Substitutions in a minibinder against an EthD domain-containing protein

The target was an EthD domain-containing protein from Pleosporales, with the sequence: MADTAETECIQIVTYIKRKPTLTPAQFYDRWENVHAPKVHVNGTMVPSAATDSAPNAVSTSELPTEPVKFDGIAMFLVPSLQQFTDAFRDPYYVNVIEPDERELIDKDGPGSGVVASYQGRMLDMVHRGQSTIGNKGKKYHEVWEEWENKAKD

The starting design was an 89-residue minibinder, with the sequence: SRRIELLDLTLIPAENLFNGRRIYIVIITIRLTDDGEEHRLQFIIDLWRDRDGNRRTDVDGISSRDREYLDEFEDLLYDFARQLYDILY

In silico complex, binder last:
């Protein structure tokens, strides 16, 4: 029936380190009240965290392969990686969004503040209490149900 | 009273764009009802193995508001992550 809940789209998950001069509270306030309005973020297509400015796109420097602390997460759902990377060449990104990133993100740090970035296809394991991946989805749902019962106070 | 409902569970078998390493990213969306007030919360769980093969789990909130609830849900999310490891690996 359904092979998976998988789509043609690629989910990008980008982990961001705040500019060192900002406290976490200042970072989130600026993110929500200054930066997001400039990018008109809806969480599905956002040209914010620049892959082209990340070491693996334009640099020989490697990001740490161990977990690193991060301050924010930017998620994008895009039709292709090429379309995602093309967004960072858009004049609006270059002249409006990227300058604001310099006030928000650790641009002088590792990966220009993008400390990790992942791509993959989304698999909806549980949707409104129903499995979408046969036996695997059923197992995940059963595990969560045990947690819900355990977590009730 | 408090009530917790699982709304969505999304699994992303993911590849690091910089070095090609693979992890599992899990996005959990829950509804917390606290004395009639509803909150939609999202948490992220990263499941991976380090160079020595040790299981690693990182749990966080997606937004600053979700992070305010992280201390409350952290133990449950880590317990869930342990069970997910047995399924995924």
């Amino acid at each position: 029936m359904a092979d998976t809940a998988e789509t043609e789209c690629i989910q990008i998950v980008t982990y961001i380190k705040r500019k060192p001069t900002l406290t976490p509270a200042q970072f989130y306030d600026r993110w929500e009240n200054v930066h997001a309005p400039k990018v008109h973020v809806n969480g599905t297509m956002v040209p914010s965290a620049a892959t082209d400015s990340a070491p693996n796109a334009v640099s020989t420097s490697e990001l740490p392969t161990e977990p690193v602390k991060f301050d924010g997460i930017a998620m994008f759902l895009v039709p292709s990686l090429q379309q995602f990377t093309d967004a960072f060449r858009d004049p609006y990104y270059v002249n409006v969004i990227e300058p604001d990133e310099r006030e928000l993100i650790d641009k002088d740090g590792p990966g220009s503040g993008v400390v990790a970035s992942y791509q993959g296809r989304m698999l909806d394991m549980v949707h409104r209490g129903q499995s979408t991946i046969g036996n695997k989805g059923k197992k995940y749902h059963e595990v969560w149900e045990e947690w819900e019962n355990k977590a009730k106070d | 009273s408090r009530r917790i409902e699982l709304l969505d569970l999304t699994l992303i078998p993911a590849e690091n764009l910089f070095n090609g390493r693979r992890i599992y990213i899990v996005i959990i969306t829950i509804r917390l009802t606290d004395d009639g007030e509803e909150h939609r919360l999202q948490f992220i769980i990263d499941l991976w193995r380090d160079r020595d093969g040790n299981r690693r789990t990182d749990v966080d909130g997606i937004s600053s508001r979700d992070r305010e609830y992280l201390d409350e849900f952290e133990d449950l999310l880590y317990d869930f992550a342990r069970q997910l490891y047995d399924i995924l690996y």

All structures and binding outcomes described here were computed, and none was tested by experiment.

The first candidate introduced L76F into the binder's helix, and predicted binding was unchanged. Leu76 had rested against the target's Trp147, and phenylalanine reached the target's Trp144 as well. The wider aromatic contact brought no evident benefit, so the starting design remained the current lead.

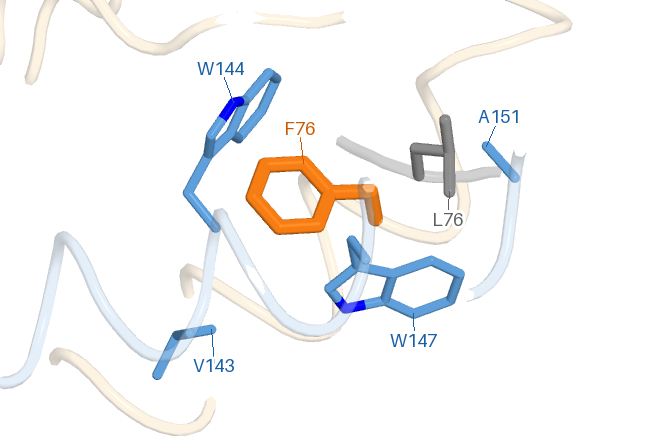
L76F beside target Trp144 and Trp147, with the old side chain in gray, the new one in orange and target residues in blue. Only one of the repeated predictions is pictured each time, with dashes for its possible hydrogen bonds; only those that persist from model to model count as bonds in the text.

Swapping in A14Y, on the first strand, left a far weaker predicted binder. Alanine had sat against the target's Tyr118, whereas the tyrosine variant could not be placed reliably on the target. A site suited to a methyl group probably lacked room for a ring.

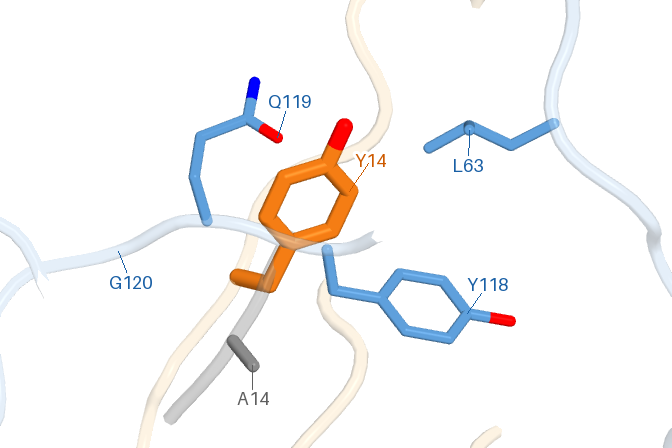
A14Y with target Tyr118, Gln119 and Gly120.

Carrying I87S near the end of its helix, the binder formed a modelled interaction that matched the current lead's. Isoleucine had lain against the target's Tyr140, and serine kept that contact while adding a hydrogen bond to it. The bond may have offset the lost hydrophobic surface, but the substitution was not retained.

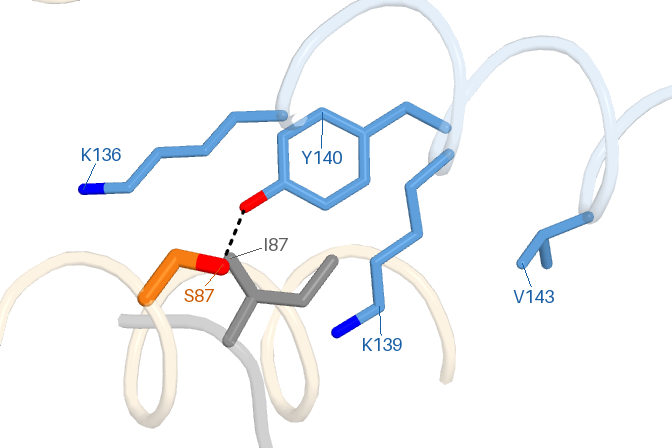
I87S with target Lys139, Tyr140 and Val143.

The outcome of L17M, in the loop after the first strand, was no real change in predicted binding. Like leucine, methionine made a backbone hydrogen bond with the target's Ser117 and lay along Ser117, Tyr118 and Gln119. It also extended to the target's Ile12 and Phe84, but either hydrophobic side chain seemed adequate, and leucine stayed.

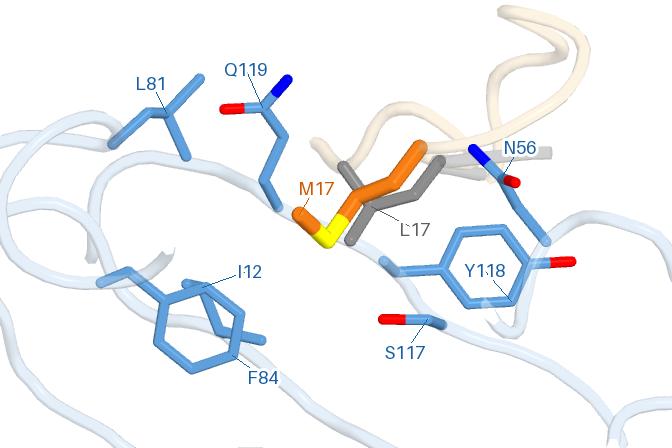
L17M among target Ile12, Phe84 and Ser117 to Gln119.

With L6W in the first strand, the binder was expected to bind equally well. Leucine had contacted the target's Val126 and Trp144, and its backbone had hydrogen-bonded to Glu148. Tryptophan lay against the target's Arg128 instead, while the binder's Leu7 took up contact with Val126. This apparently even exchange was not carried forward.

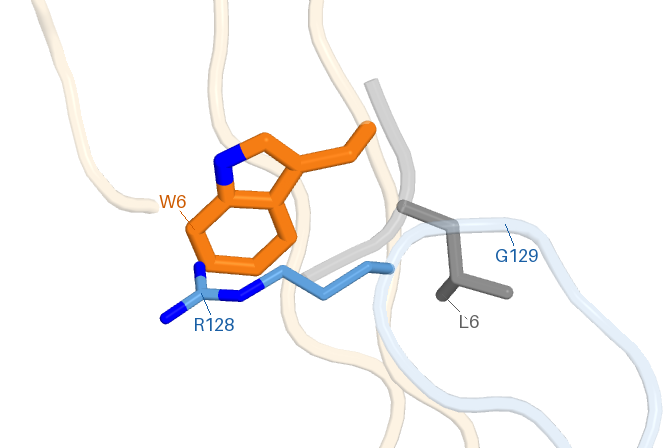
L6W near target Arg128 and Gly129, with the old binder superimposed on the new pose.

The next candidate placed D79E in the helix, with no change in computed binding. Aspartate had touched the target's Trp147, whereas glutamate found no lasting partner. That contact therefore appeared to contribute little, and the current lead stood.

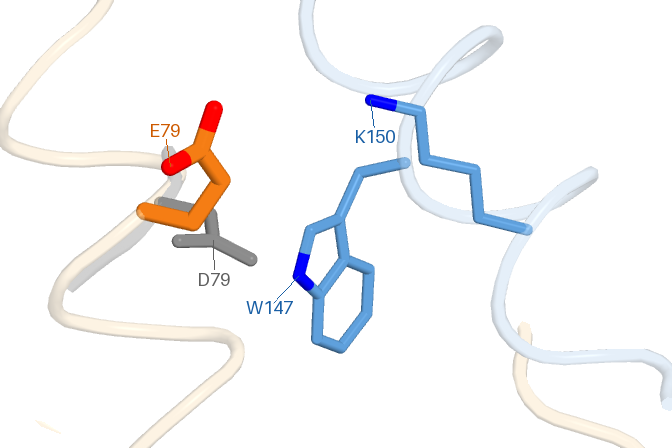
D79E with target Trp147 and Lys150.

Substituting I87V gave an equally good predicted binder, which was not adopted. Valine preserved the helix's contact with the target's Tyr140. Together with the serine result, this suggested that the full bulk of isoleucine was unnecessary here.

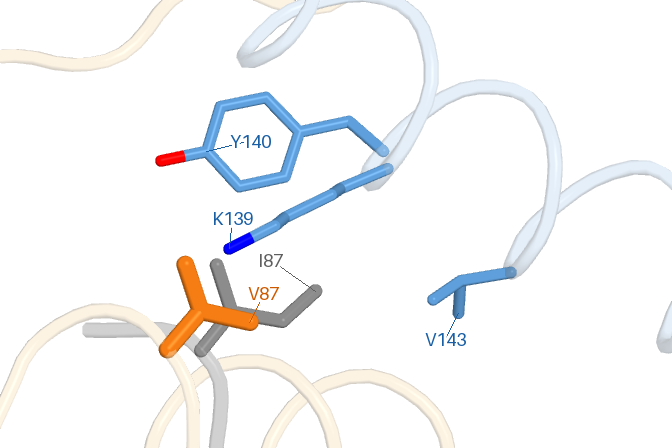
I87V beside target Lys139, Tyr140 and Val143.

Bearing A14F, the binder formed a far weaker modelled interaction than the current lead. Alanine's fit against the target's Tyr118 gave way to a complex with no dependable arrangement. Because phenylalanine fared like tyrosine, the likely difficulty was the size of the ring rather than the hydroxyl group.

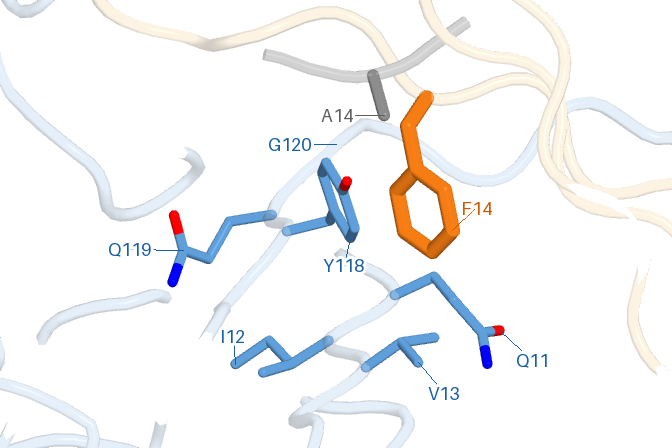
A14F with target Gln11 to Val13 and Tyr118 to Gly120.

The result of I28E, on the second strand, was a large loss of predicted binding. Isoleucine had leaned on the target's Trp144, and with glutamate the binding mode became uncertain. Burying a carboxylate in a hydrophobic patch is costly, which could have disturbed either the interface or the binder's own fold.

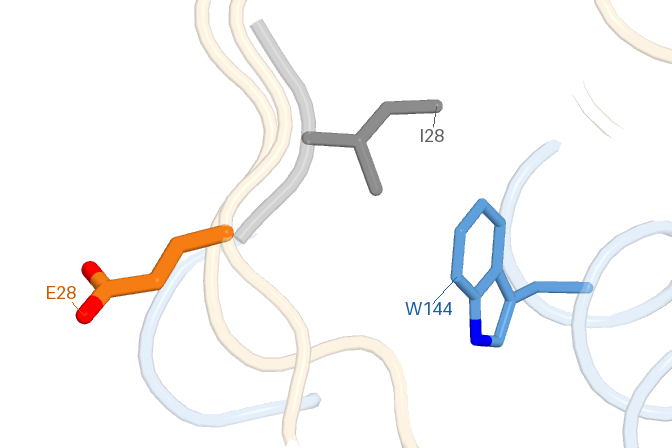
I28E beside target Trp144.

When I23M was made on the same strand, the binder was predicted to bind about as well as before. Methionine kept isoleucine's contact with the target's Tyr118 and also reached its Tyr15 and Pro55. Elsewhere, binder Leu76 gained contact with target Trp144, while binder Ser64 lost its hydrogen bond to target Glu32. The current lead was kept.

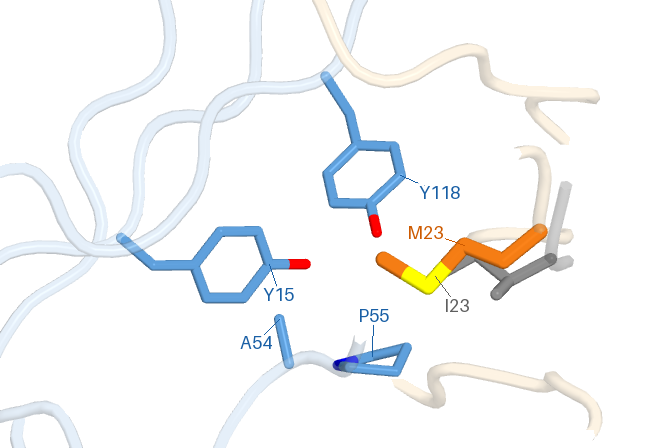
I23M with target Tyr15, Pro55 and Tyr118.

The first strand was then altered by I12F, and predicted binding declined. Isoleucine had met the target's Gly120 and Met122, and phenylalanine spread further, to Gln11, Val13, Tyr118, Gln119 and Arg121. However, binder Ala14, Phe18 and Ile25 lost contact with target Tyr118, Ser117 and Val13, respectively. The ring seemed to win its contacts by displacing other parts of the binder.

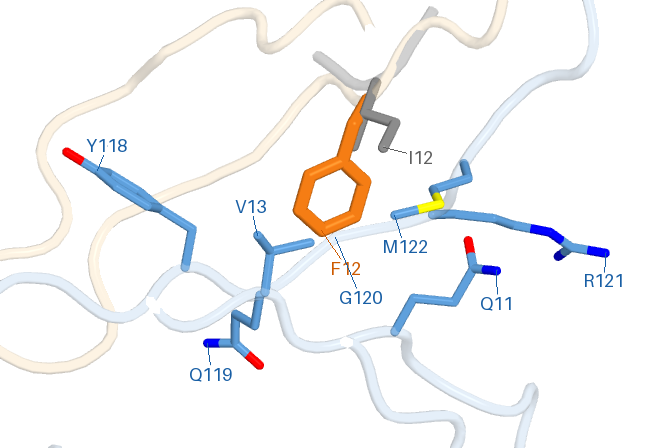
I12F among target Gln11, Val13 and Tyr118 to Met122.

Swapping in E15A, further along that strand, left a weaker predicted binder. The backbone hydrogen bond with the target's Gln119 survived, so the local contacts did not explain the decline. Among shifts elsewhere, binder Phe18 parted from target Ser117 and binder Ser64 from target Glu32, which may have contributed.

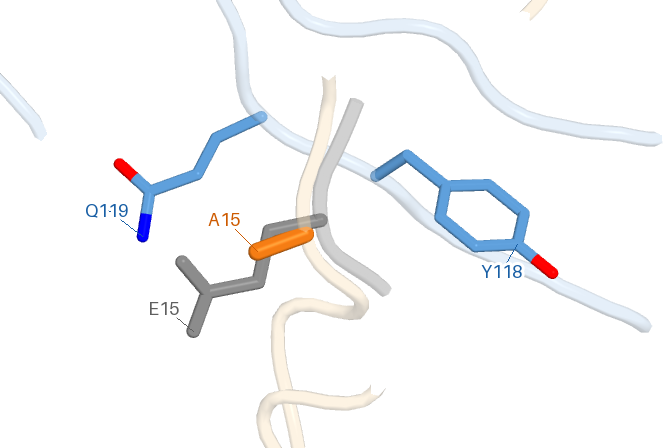
E15A with target Tyr118 and Gln119.

With L9H in its first strand, the binder formed a much weaker computed interaction than the current lead. Leucine had paired through its backbone with the target's Met125 and Val126, nestling against both and against Tyr140. Histidine hydrogen-bonded to Tyr140 and touched target Trp144, but the pairing vanished, the binder shifted, and its Leu11 lost the backbone bond to target Leu123. A polar ring was probably a poor replacement for the hydrophobic anchor holding the strands in register.

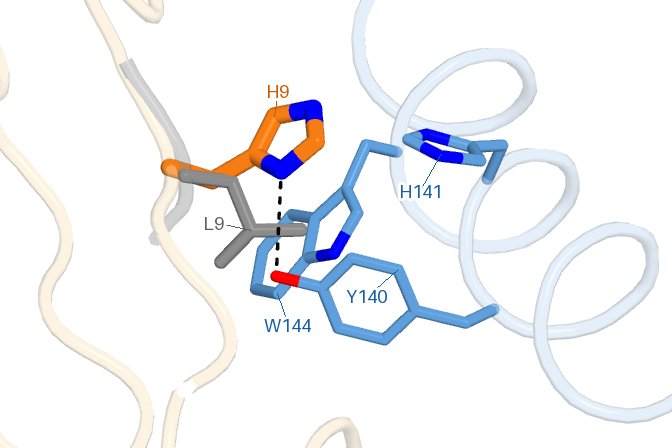
L9H near target Tyr140 and Trp144, with the old binder superimposed on the new pose.

The outcome of D58P, in a binder loop, was a gain in predicted binding, and this candidate became the current lead. Aspartate had only grazed the target's Pro67, and proline made no persistent contact, so direct interactions did not account for the gain. Proline restricts the backbone and may have steadied the loop, although removal of the charge could also have mattered.

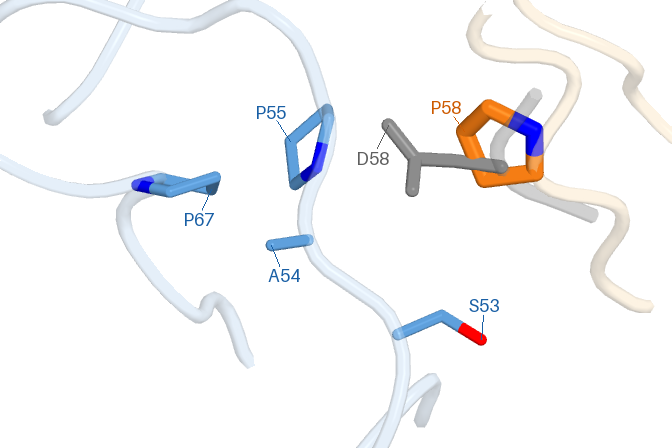
D58P with target Pro55 and Pro67.

When F18M was added to this lead, the binder was expected to bind worse. Phenylalanine, in the loop after the first strand, had brushed the target's Val58 and Thr60, whereas methionine kept only a light touch on Thr60. Such marginal contacts explained little, though the rigid ring may have helped to shape the loop.

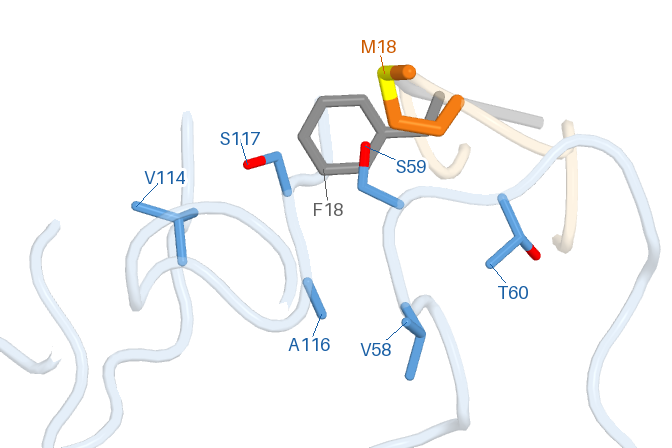
F18M with target Val58, Ser59, Thr60 and Ser117.

Another loop received D52N, and predicted binding improved, making this candidate the current lead. Aspartate had no stable contact with the target, while asparagine lightly met its Thr65, and the binder's Asp50 settled against the same residue. Binder Leu17 lost a contact with target Leu81. Removing a negative charge may have eased the approach to a target loop that carries the acidic Glu62 and Glu66.

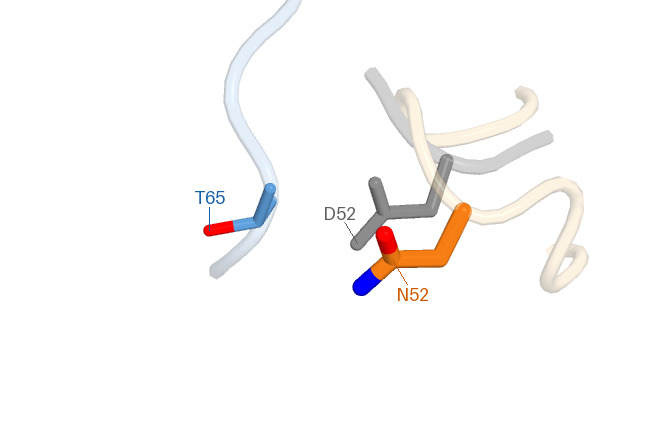
D52N beside target Thr65.

Introducing I62F, in the loop before the helix, produced a weaker predicted binder. Isoleucine had skimmed the target's Ile73, whereas phenylalanine pressed against its Met75. Although some contacts formed elsewhere, the binder's Ile4 and Leu77 both lost touch with target Trp144, suggesting that accommodating the ring disturbed packing against the target's helix.

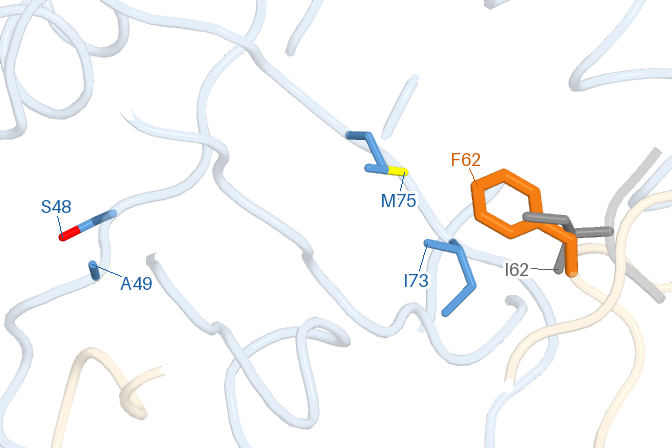
I62F with target Ile73 and Met75.

Carrying Q83A in its helix, the binder formed a weaker modelled interaction than the current lead. Alanine still touched the target's Val143, as glutamine had, but binder Ile4 and Leu77 parted from target Trp144, and binder Ile44 from target Tyr15. New contacts by the binder's Ile12 and Leu17 apparently did not compensate. The longer side chain may have helped to seat the helix.

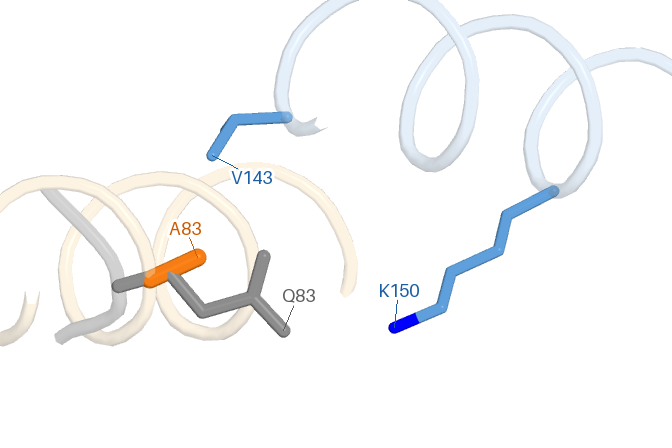
Q83A with target Val143 and Lys150.

The best design overall carried D52N/D58P and was predicted to bind far better than the starting design. Its sequence was: SRRIELLDLTLIPAENLFNGRRIYIVIITIRLTDDGEEHRLQFIIDLWRDRNGNRRTPVDGISSRDREYLDEFEDLLYDFARQLYDILY

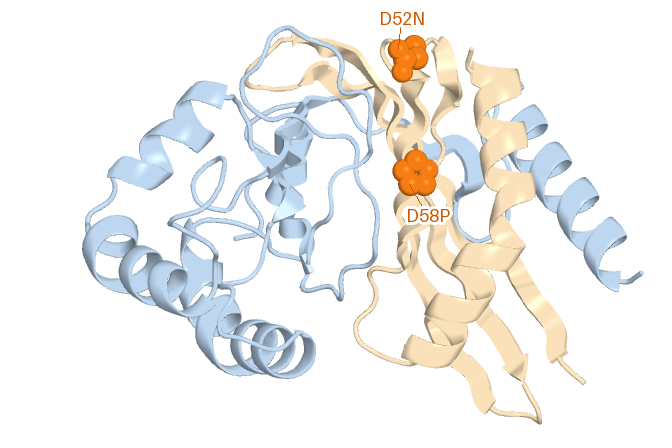
The final complex, with the target in pale blue, the binder in pale orange and the D52N/D58P side chains as orange spheres.

Taken together, the predictions favored a binder whose first strand and following loop paired with the target between Ser117 and Gly129, through the backbones of binder Leu7, Leu9, Leu11, Glu15 and Leu17. Along this edge they preferred a hydrophobic leucine at position 9, a compact aliphatic residue at 12 and a very small one at 14, with glutamate over alanine at 15 and phenylalanine over methionine at 18. The target's Tyr140, Val143, Trp144 and Trp147 formed a further patch, covered largely by hydrophobic binder residues such as Leu6, Ile30, Leu77, Phe80 and Leu84. Near it, the models favored keeping the binder's Ile28 and Gln83.

The changes to avoid, on these predictions, were aromatic rings at binder positions 12, 14 and 62, histidine at 9 and a negative charge at 28. Positions 6, 17, 23, 76, 79 and 87 tolerated the replacements tried, and extra contacts alone did not signal stronger computed binding. The predicted gains came from loops at the margin of the interface, where the models preferred proline at 58 and a neutral asparagine at 52 to the original aspartates.